# Mutating a minibinder against a Spo0A homolog

The target is a stage 0 sporulation protein A (Spo0A) homolog from Eubacteriales, possibly just one domain of it. Spo0A is best known for switching on spore formation in bacteria.

Target sequence: MKNQIVIVEDDKEIREGVEIYLRSQGYTVFQAENGKEGLAIIEREKIDLAIVDIMMPGMDGITMTMRLREKYEFPVIMLSAKSEEVDKVMGLNIGADDYVTKPFTPMELMARVNSQLRRYNRFQEALNKKRRKGKILYDRRAGGQ

The site spans two neighboring stretches of the target. One runs from loop residue D11 along a helix to Q25. The other covers the K102–T105 loop and the helix that begins at P106.

The binder is a helical miniprotein of 64 residues.

Starting sequence: ERRERLIRVMEFFAKIFEENPEAVRKVLEEGGKPEGYEKYFSPEIAAKLISAEKEFIELMSESQ

The two are predicted to dock like this:
Amino acid sequence: MKNQIVIVEDDKEIREGVEIYLRSQGYTVFQAENGKEGLAIIEREKIDLAIVDIMMPGMDGITMTMRLREKYEFPVIMLSAKSEEVDKVMGLNIGADDYVTKPFTPMELMARVNSQLRRYNRFQEALNKKRRKGKILYDRRAGGQ
Amino acid sequence: ERRERLIRVMEFFAKIFEENPEAVRKVLEEGGKPEGYEKYFSPEIAAKLISAEKEFIELMSESQ
Repeated sequence: MKNQIVIVEDDKEIREGVEIYLRSQGYTVFQAENGKEGLAIIEREKIDLAIVDIMMPGMDGITMTMRLREKYEFPVIMLSAKSEEVDKVMGLNIGADDYVTKPFTPMELMARVNSQLRRYNRFQEALNKKRRKGKILYDRRAGGQ
Repeated sequence: ERRERLIRVMEFFAKIFEENPEAVRKVLEEGGKPEGYEKYFSPEIAAKLISAEKEFIELMSESQ
């Protein structure tokens, strides 16, 4: 029932503020300082939503998102500085579900998180119903043979 | 200090969510923007929300 969220952001104050707010709303929250750390968490934990800053040292948010989309379909919200970052990400079609511009307010971020998780949770419920009927219309793991 | 200020700000938002579910729902339906605070909250609460948001944004930016 508790959704698990990862925040991937190199700015400590932003990362801590987002975590405090999300935890106060009942979410389990993991923190990562860069894309490599973020991917490690995603492989280790059942993640239901990622909040990912576009610009980070080391592995940036674009590269991280492209890699996670090879295996995962949970929602990704990108944090941007408004400028050419948004245009670049949109032009690449990397599979991000939403974009939030810095500076953002806690209410704006929560509205986006709630919206994405509501959609994701309904999708997961639909998949569970198909599994209980004894057939899976597709197999996401088939490519990993 | 900064961590304590962040905690107080976030505890205030948590209190508002708990005490004002209908007003929060309406603000969130409109995208969670500050323009909705005076529309759906009392003037006193709206002013506190605006102040808390300014502090949150300042805390996010204090590395400068």

Every structure and binding effect described here is a computational prediction, not a measurement. Each mutant is built on, and compared with, the best design so far, called the reference.

## E53→S

Binder E53 sits in helix 4. Its contacts are unknown, because the starting design has no reliable pose on the target. Engineered into this design, the E53→S mutation greatly tightens predicted binding.

S53 rests against target T105. A small, neutral side chain probably fits here more easily than a long, charged one. This mutant becomes the reference.

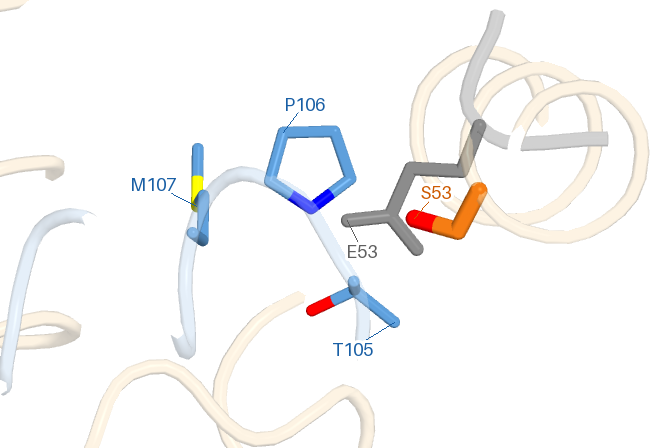
E53→S near target T105, P106 and M107, with the old side chain in gray, the new one in orange and target residues in blue. These views use one predicted model apiece and draw its polar contacts as dashes; the text goes by what most predictions agree on, which may be fewer bonds.

## I16→V and F41→G

Binder I16, in helix 1, grazes target M107, while F41 leans on it from a loop. Given both mutations, the variant is expected to fall short of the reference.

Neither new residue keeps a steady target contact. Binder Y37 also leaves M107, although V27 reaches it. Thinner hydrophobic cover around the methionine may be the cost, but the two mutations can't be judged separately.

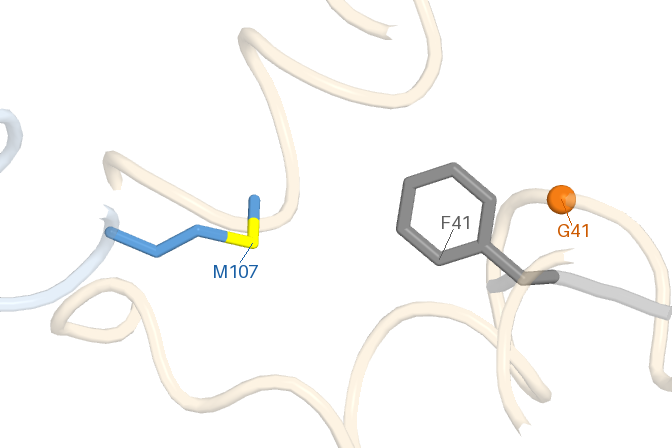
F41→G beside target M107.

## M10→R and S63→N

Binder M10, in helix 1, nestles among target G17, V18, Y21 and P106. Near the binder's tail, S63 touches and hydrogen-bonds to target D11. With both mutations in place, the binder appears to underperform the reference by a wide margin.

N63 keeps the hydrogen bond, but R10 touches only I20 and Y21, and binder I7 and F41 lose their hold on I20 and M107, respectively. A charge in a nonpolar hollow is the likelier culprit, though it isn't tested alone.

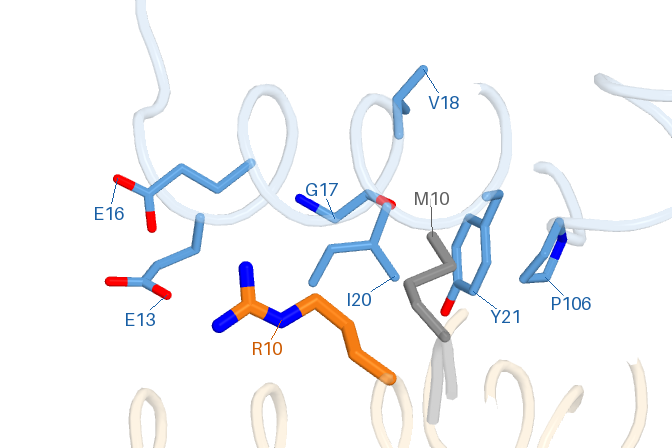
M10→R among target G17, V18, I20, Y21 and P106.

## L6→A and F56→Y

Binder L6, in helix 1, lies against target E13 and I14. F56, in helix 4, covers target F104, T105 and P106. Introduce both mutations and what you get is a steep decline in predicted binding.

No dependable pose remains. Alanine removes hydrophobic bulk and tyrosine adds a polar hydroxyl, and either could upset the fit.

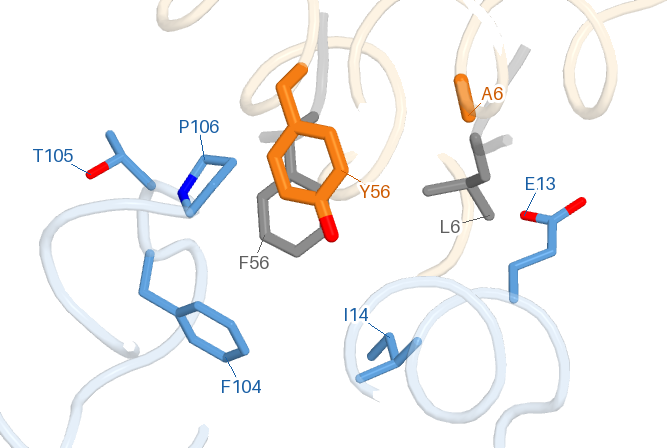
L6→A and F56→Y with target E13, I14, F104, T105 and P106.

## F13→I and F41→I

Binder F13, in helix 1, meets target Y21, P106 and M107, and F41 also touches M107. Engineered into the reference, these mutations sharply loosen modelled binding.

The complex again lacks a trustworthy pose. Isoleucine is hydrophobic too, so the reach or flat shape of at least one ring seems to matter.

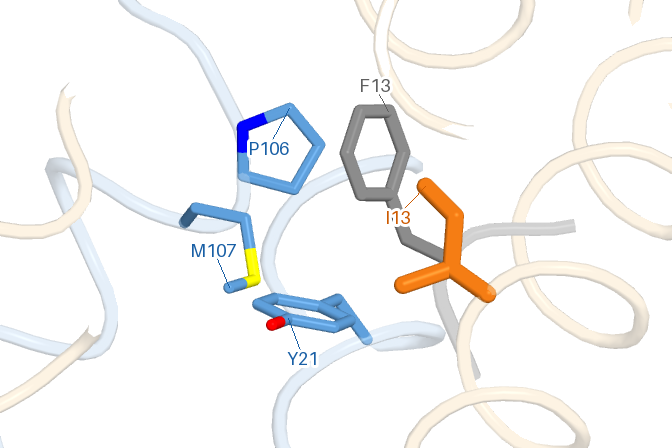
F13→I near target Y21, P106 and M107.

## R2→Q

Binder R2, at the start of helix 1, forms salt bridges with target D11 and E13. Given R2→Q, the variant is expected to fall far short of the reference.

Q2 only brushes E13, and binder R3 loses its contact with that residue. Small gains elsewhere don't compensate. A neutral amide can't pair charges with the acidic patch, which probably helps anchor this end of the helix.

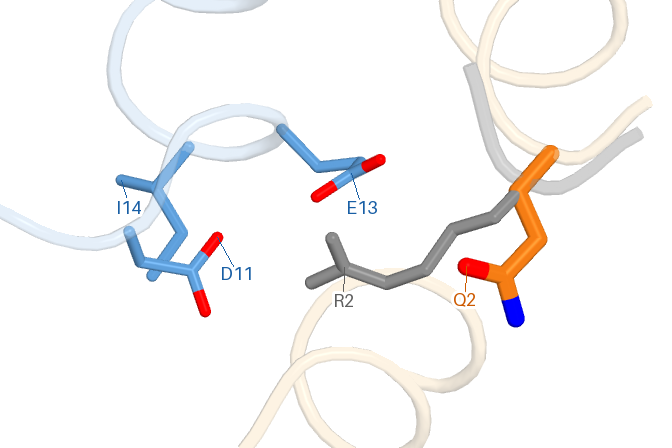
R2→Q facing target D11, E13 and I14.

## L49→I

Binder L49, in helix 4, presses against target M107. With L49→I in place, the binder appears to outbind the reference.

I49 still touches M107. Elsewhere, binder Y37 gains a hydrogen bond to T105 and I57 reaches F104, while S63 loses its bond to D11. Branching closer to the backbone may seat helix 4 a little better. The reference now carries E53→S and L49→I.

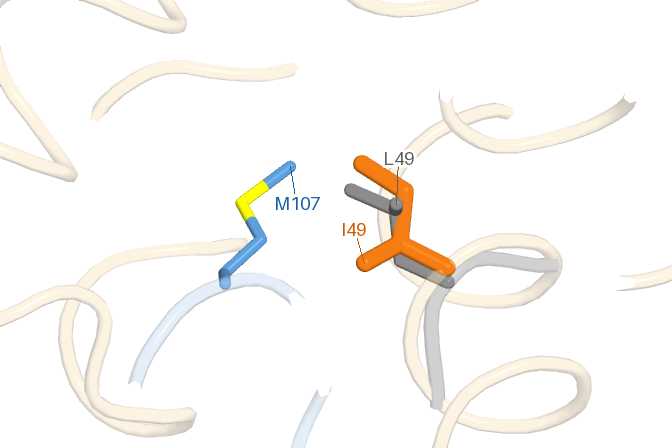
L49→I against target M107.

## F56→W

Binder F56 lies across target F104, T105 and P106. Introduce F56→W and predicted binding declines.

W56 keeps those partners, reaches V18 and hydrogen-bonds to the F104 backbone, but binder M60 loses P103. The larger ring may crowd its neighbors, so extra contacts need not mean a better fit.

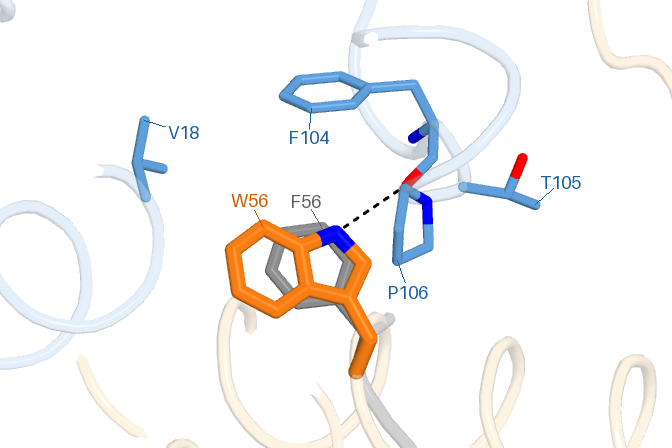
F56→W with target V18, F104, T105 and P106.

## M60→Q

Binder M60, late in helix 4, contacts target I14, K102, P103 and F104. Engineered into the reference, M60→Q roughly preserves predicted binding.

Q60 stays on P103 and F104 and hydrogen-bonds to the F104 backbone. It gives up I14 and K102, and binder I57 slips off F104. The polar bond plausibly offsets the lost packing. The reference keeps M60.

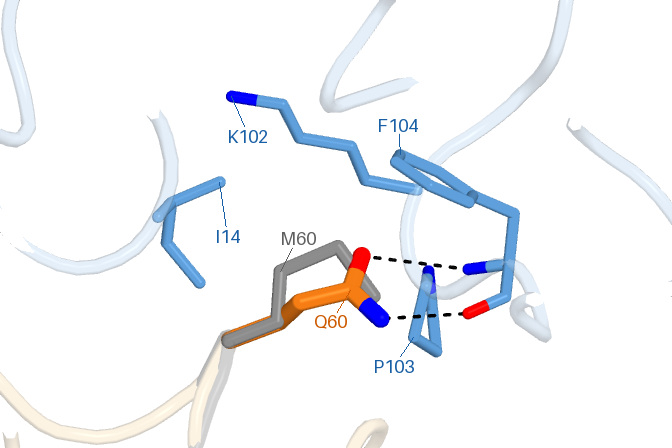
M60→Q near target I14, K102, P103 and F104.

## S61→K

Binder S61, also in helix 4, has no lasting contact with the target. Given S61→K, the variant is expected to bind less well than the reference.

K61 makes none either. Binder S63 regains its bond to D11 and I57 leaves F104, but these shifts don't clearly explain the drop.

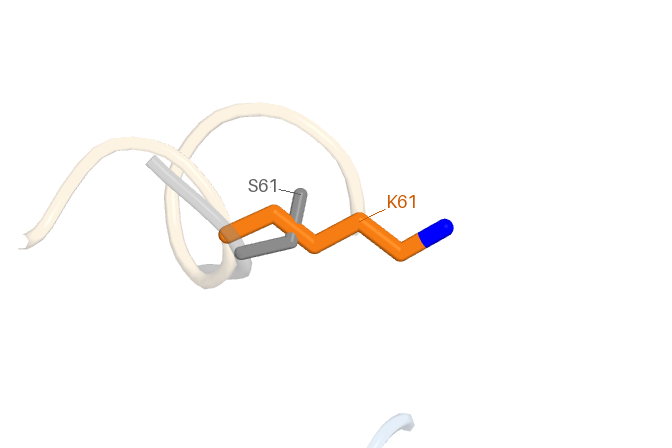
S61→K, with no target residue close enough to draw.

## F56→Y

This time the tyrosine comes alone, replacing the binder ring that covers target F104, T105 and P106. With F56→Y in place, the binder appears to underperform the reference badly.

Y56 keeps those contacts and hydrogen-bonds to the backbone of target G17. Helix 1, however, loses the R2–D11, R3–E13 and L6–I14 pairings (binder residue first). Accommodating the hydroxyl may displace that helix. Like the tryptophan result, this suggests a space sized for phenylalanine.

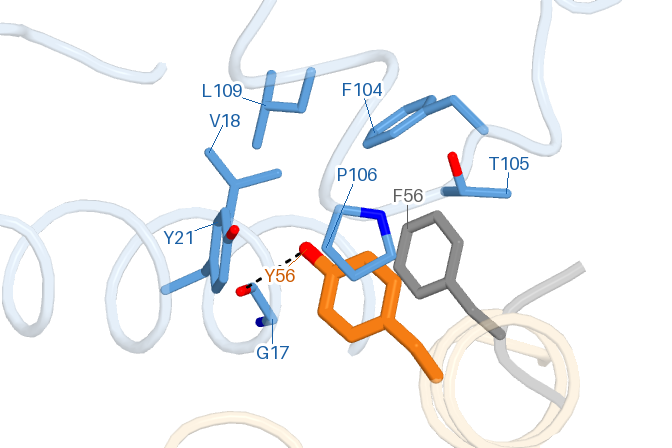
F56→Y among target G17, V18, F104, T105 and P106.

## P34→D and I49→L

Binder P34, in helix 3, skims target T105 and E108, and I49 rests on M107. Introduce both mutations and what you get is a large fall in predicted binding.

Neither new residue holds a steady contact, and binder L6, Y37 and F41 lose their links to I14, T105 and M107, respectively. Returning to leucine undoes an earlier gain, while aspartate may add repulsion from E108 and removes proline's rigidity.

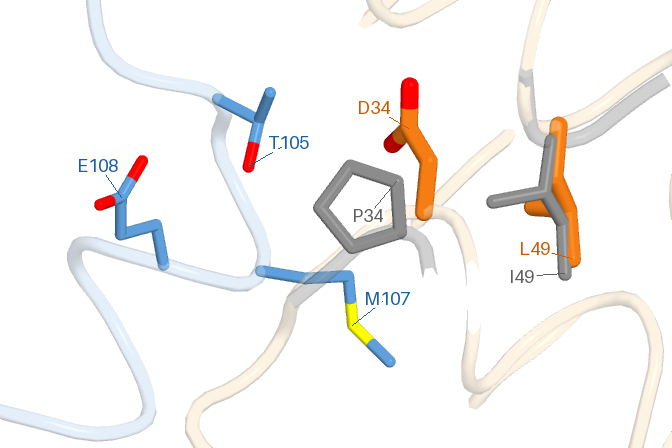
P34→D and I49→L near target T105, M107 and E108.

## K33→Y

Binder K33 sits in a loop, just within reach of target E108. Engineered into the reference, K33→Y greatly weakens modelled binding.

The mutant has no reliable pose. Lost charge attraction or an awkwardly bulky ring could contribute, but so light a contact doesn't account for so large an effect.

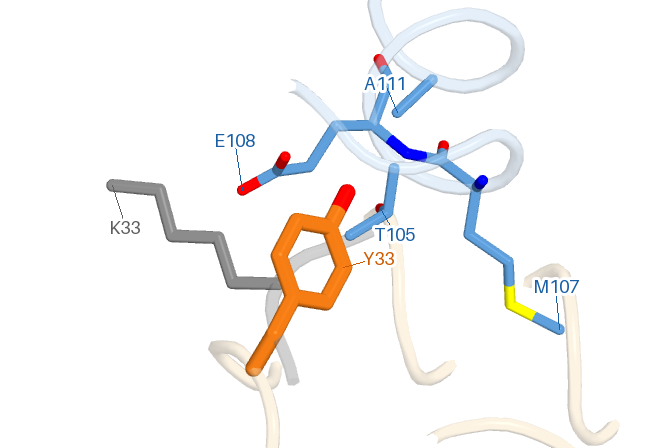
K33→Y laid onto the reference's pose, near target T105, M107, E108 and A111.

## S53→T

Binder S53 sits against target T105. Given S53→T, the variant is expected to fall well below the reference.

T53 still meets T105, but binder Y37 loses its hydrogen bond there and I57 leaves F104. With both glutamate and threonine faring much worse than serine, the simplest inference is that even an extra methyl group is too much.

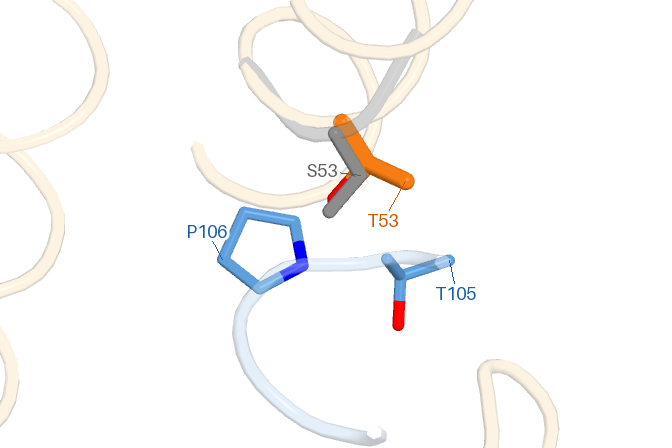
S53→T beside target T105 and P106.

## F17→G and M60→Q

Binder F17, in helix 1, spreads over target Y21, Q25, M107 and M110, while M60 touches I14 and K102–F104. With both mutations in place, the binder appears to outbind the reference.

G17 makes no steady contact, and Q60 again bonds to the F104 backbone. Binder M10 gains contact with V18, V24 with M107, and F56 with I14. The Y37–T105 bond and the F41–M107 and I57–F104 contacts disappear.

Since M60→Q alone is neutral, the gain points to F17→G, by itself or in concert with Q60. Removing the ring may let the binder settle more comfortably. Both mutations join the reference.

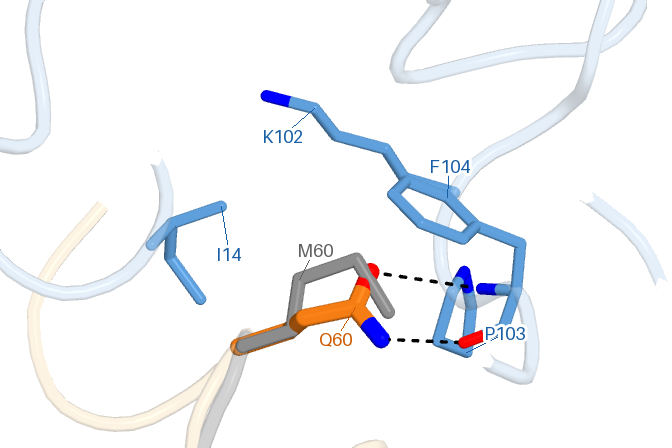
M60→Q alongside target I14, K102, P103 and F104.

## G32→F

Binder G32, in a loop, lightly touches target T105, M107, E108 and A111. Introduce G32→F and the prediction is weaker binding.

F32 lies against M107 and E108, and binder R2 adds packing against E13. The contacts don't show a clear cause, but the loop may need glycine's flexibility or small size.

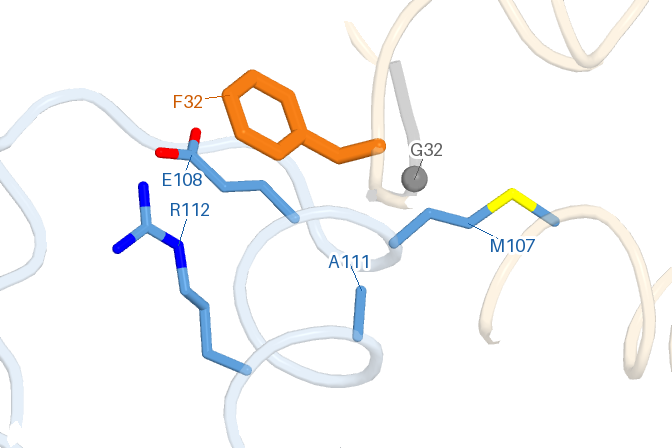
G32→F near target M107, E108, A111 and R112.

## Y37→I

Binder Y37, in helix 3, leans on target M107. Engineered into the reference, Y37→I leaves predicted binding about the same.

I37 takes over that contact. Tyrosine no longer bonds to T105 in this reference, so a nonpolar surface is probably enough. The reference keeps Y37.

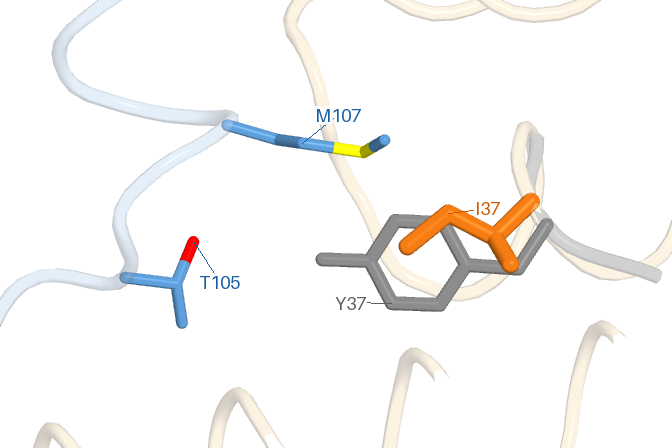
Y37→I near target T105 and M107.

## R2→K and S63→G

Binder R2 pairs with target D11 and E13, while S63 now only grazes D11. Given both mutations, the variant is expected to trail the reference.

G63 still grazes D11. K2 touches E13 but forms neither salt bridge, and binder L6 and F56 both lose I14. Arginine's broad charged tip may span the acids better than lysine can, though S63→G could share responsibility.

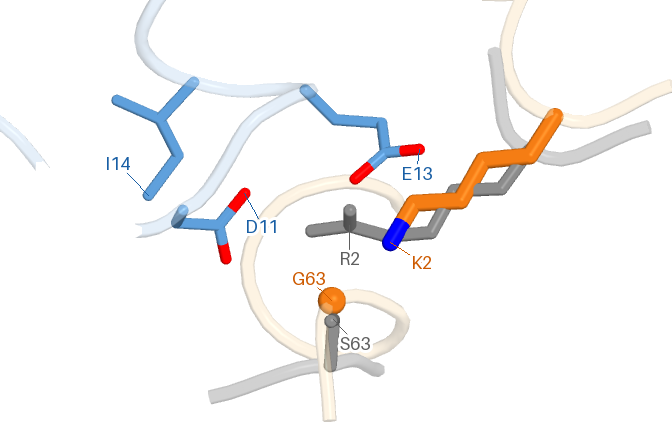
R2→K and S63→G with target D11, E13 and I14.

## R25→N

Binder R25, in helix 2, makes no steady contact with the target. With R25→N in place, the binder appears to match the reference.

N25 makes none either, which suggests this position matters little to the interface. The reference keeps R25.

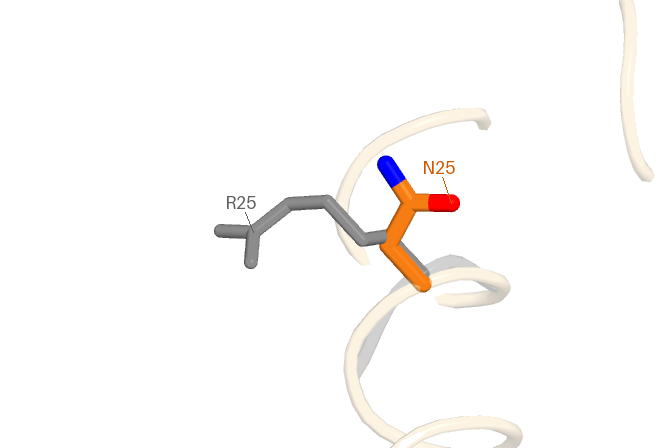
R25→N, with no target residue near enough to show.

## The resulting design

The best design overall carries F17→G, L49→I, E53→S and M60→Q. It has a confidently modelled interface and is predicted to bind far better than the starting design.

Final sequence: ERRERLIRVMEFFAKIGEENPEAVRKVLEEGGKPEGYEKYFSPEIAAKIISASKEFIELQSESQ

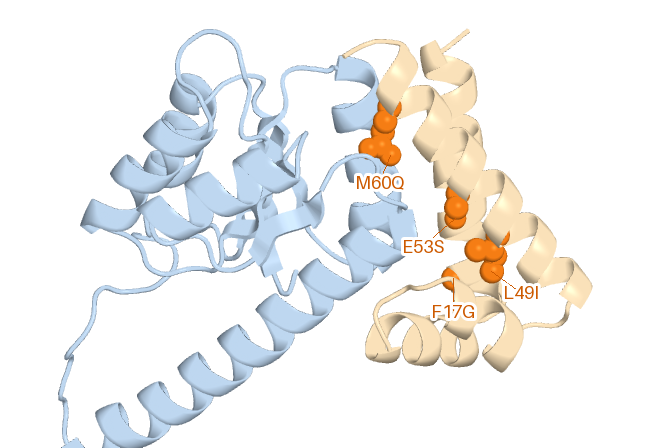
The final complex, with the target in pale blue, the binder in pale orange and side chains that differ from the start as orange spheres.

## What this target wants

The predictions favor a largely hydrophobic interface with a charged edge. At that edge, binder R2 pairs with target D11 and E13, and R3 with E16. Further along helix 1, nonpolar L6, I7, M10 and F13 cover the target from I14 to Y21, with M10 and F13 also reaching P106. Mutants that alter position 6, 10 or 13 score much lower in predicted binding, though each carries a second mutation.

Target M107 is a hub for binder F13, V24, L28, Y37 and I49. The models prefer isoleucine to leucine at 49 and accept tyrosine or isoleucine at 37. Along the target's P103–P106 stretch, they favor a small serine at 53 and phenylalanine at 56, flanked by I57 and a Q60 that bonds to the backbone.

The predictions argue against removing the charge at binder position 2, enlarging 53 or 56, placing aromatic rings at 32 or 33, and using lysine at 61. They also favor glycine over phenylalanine at 17, at least alongside Q60. Against this target, a comfortable fit appears to matter more than added contact.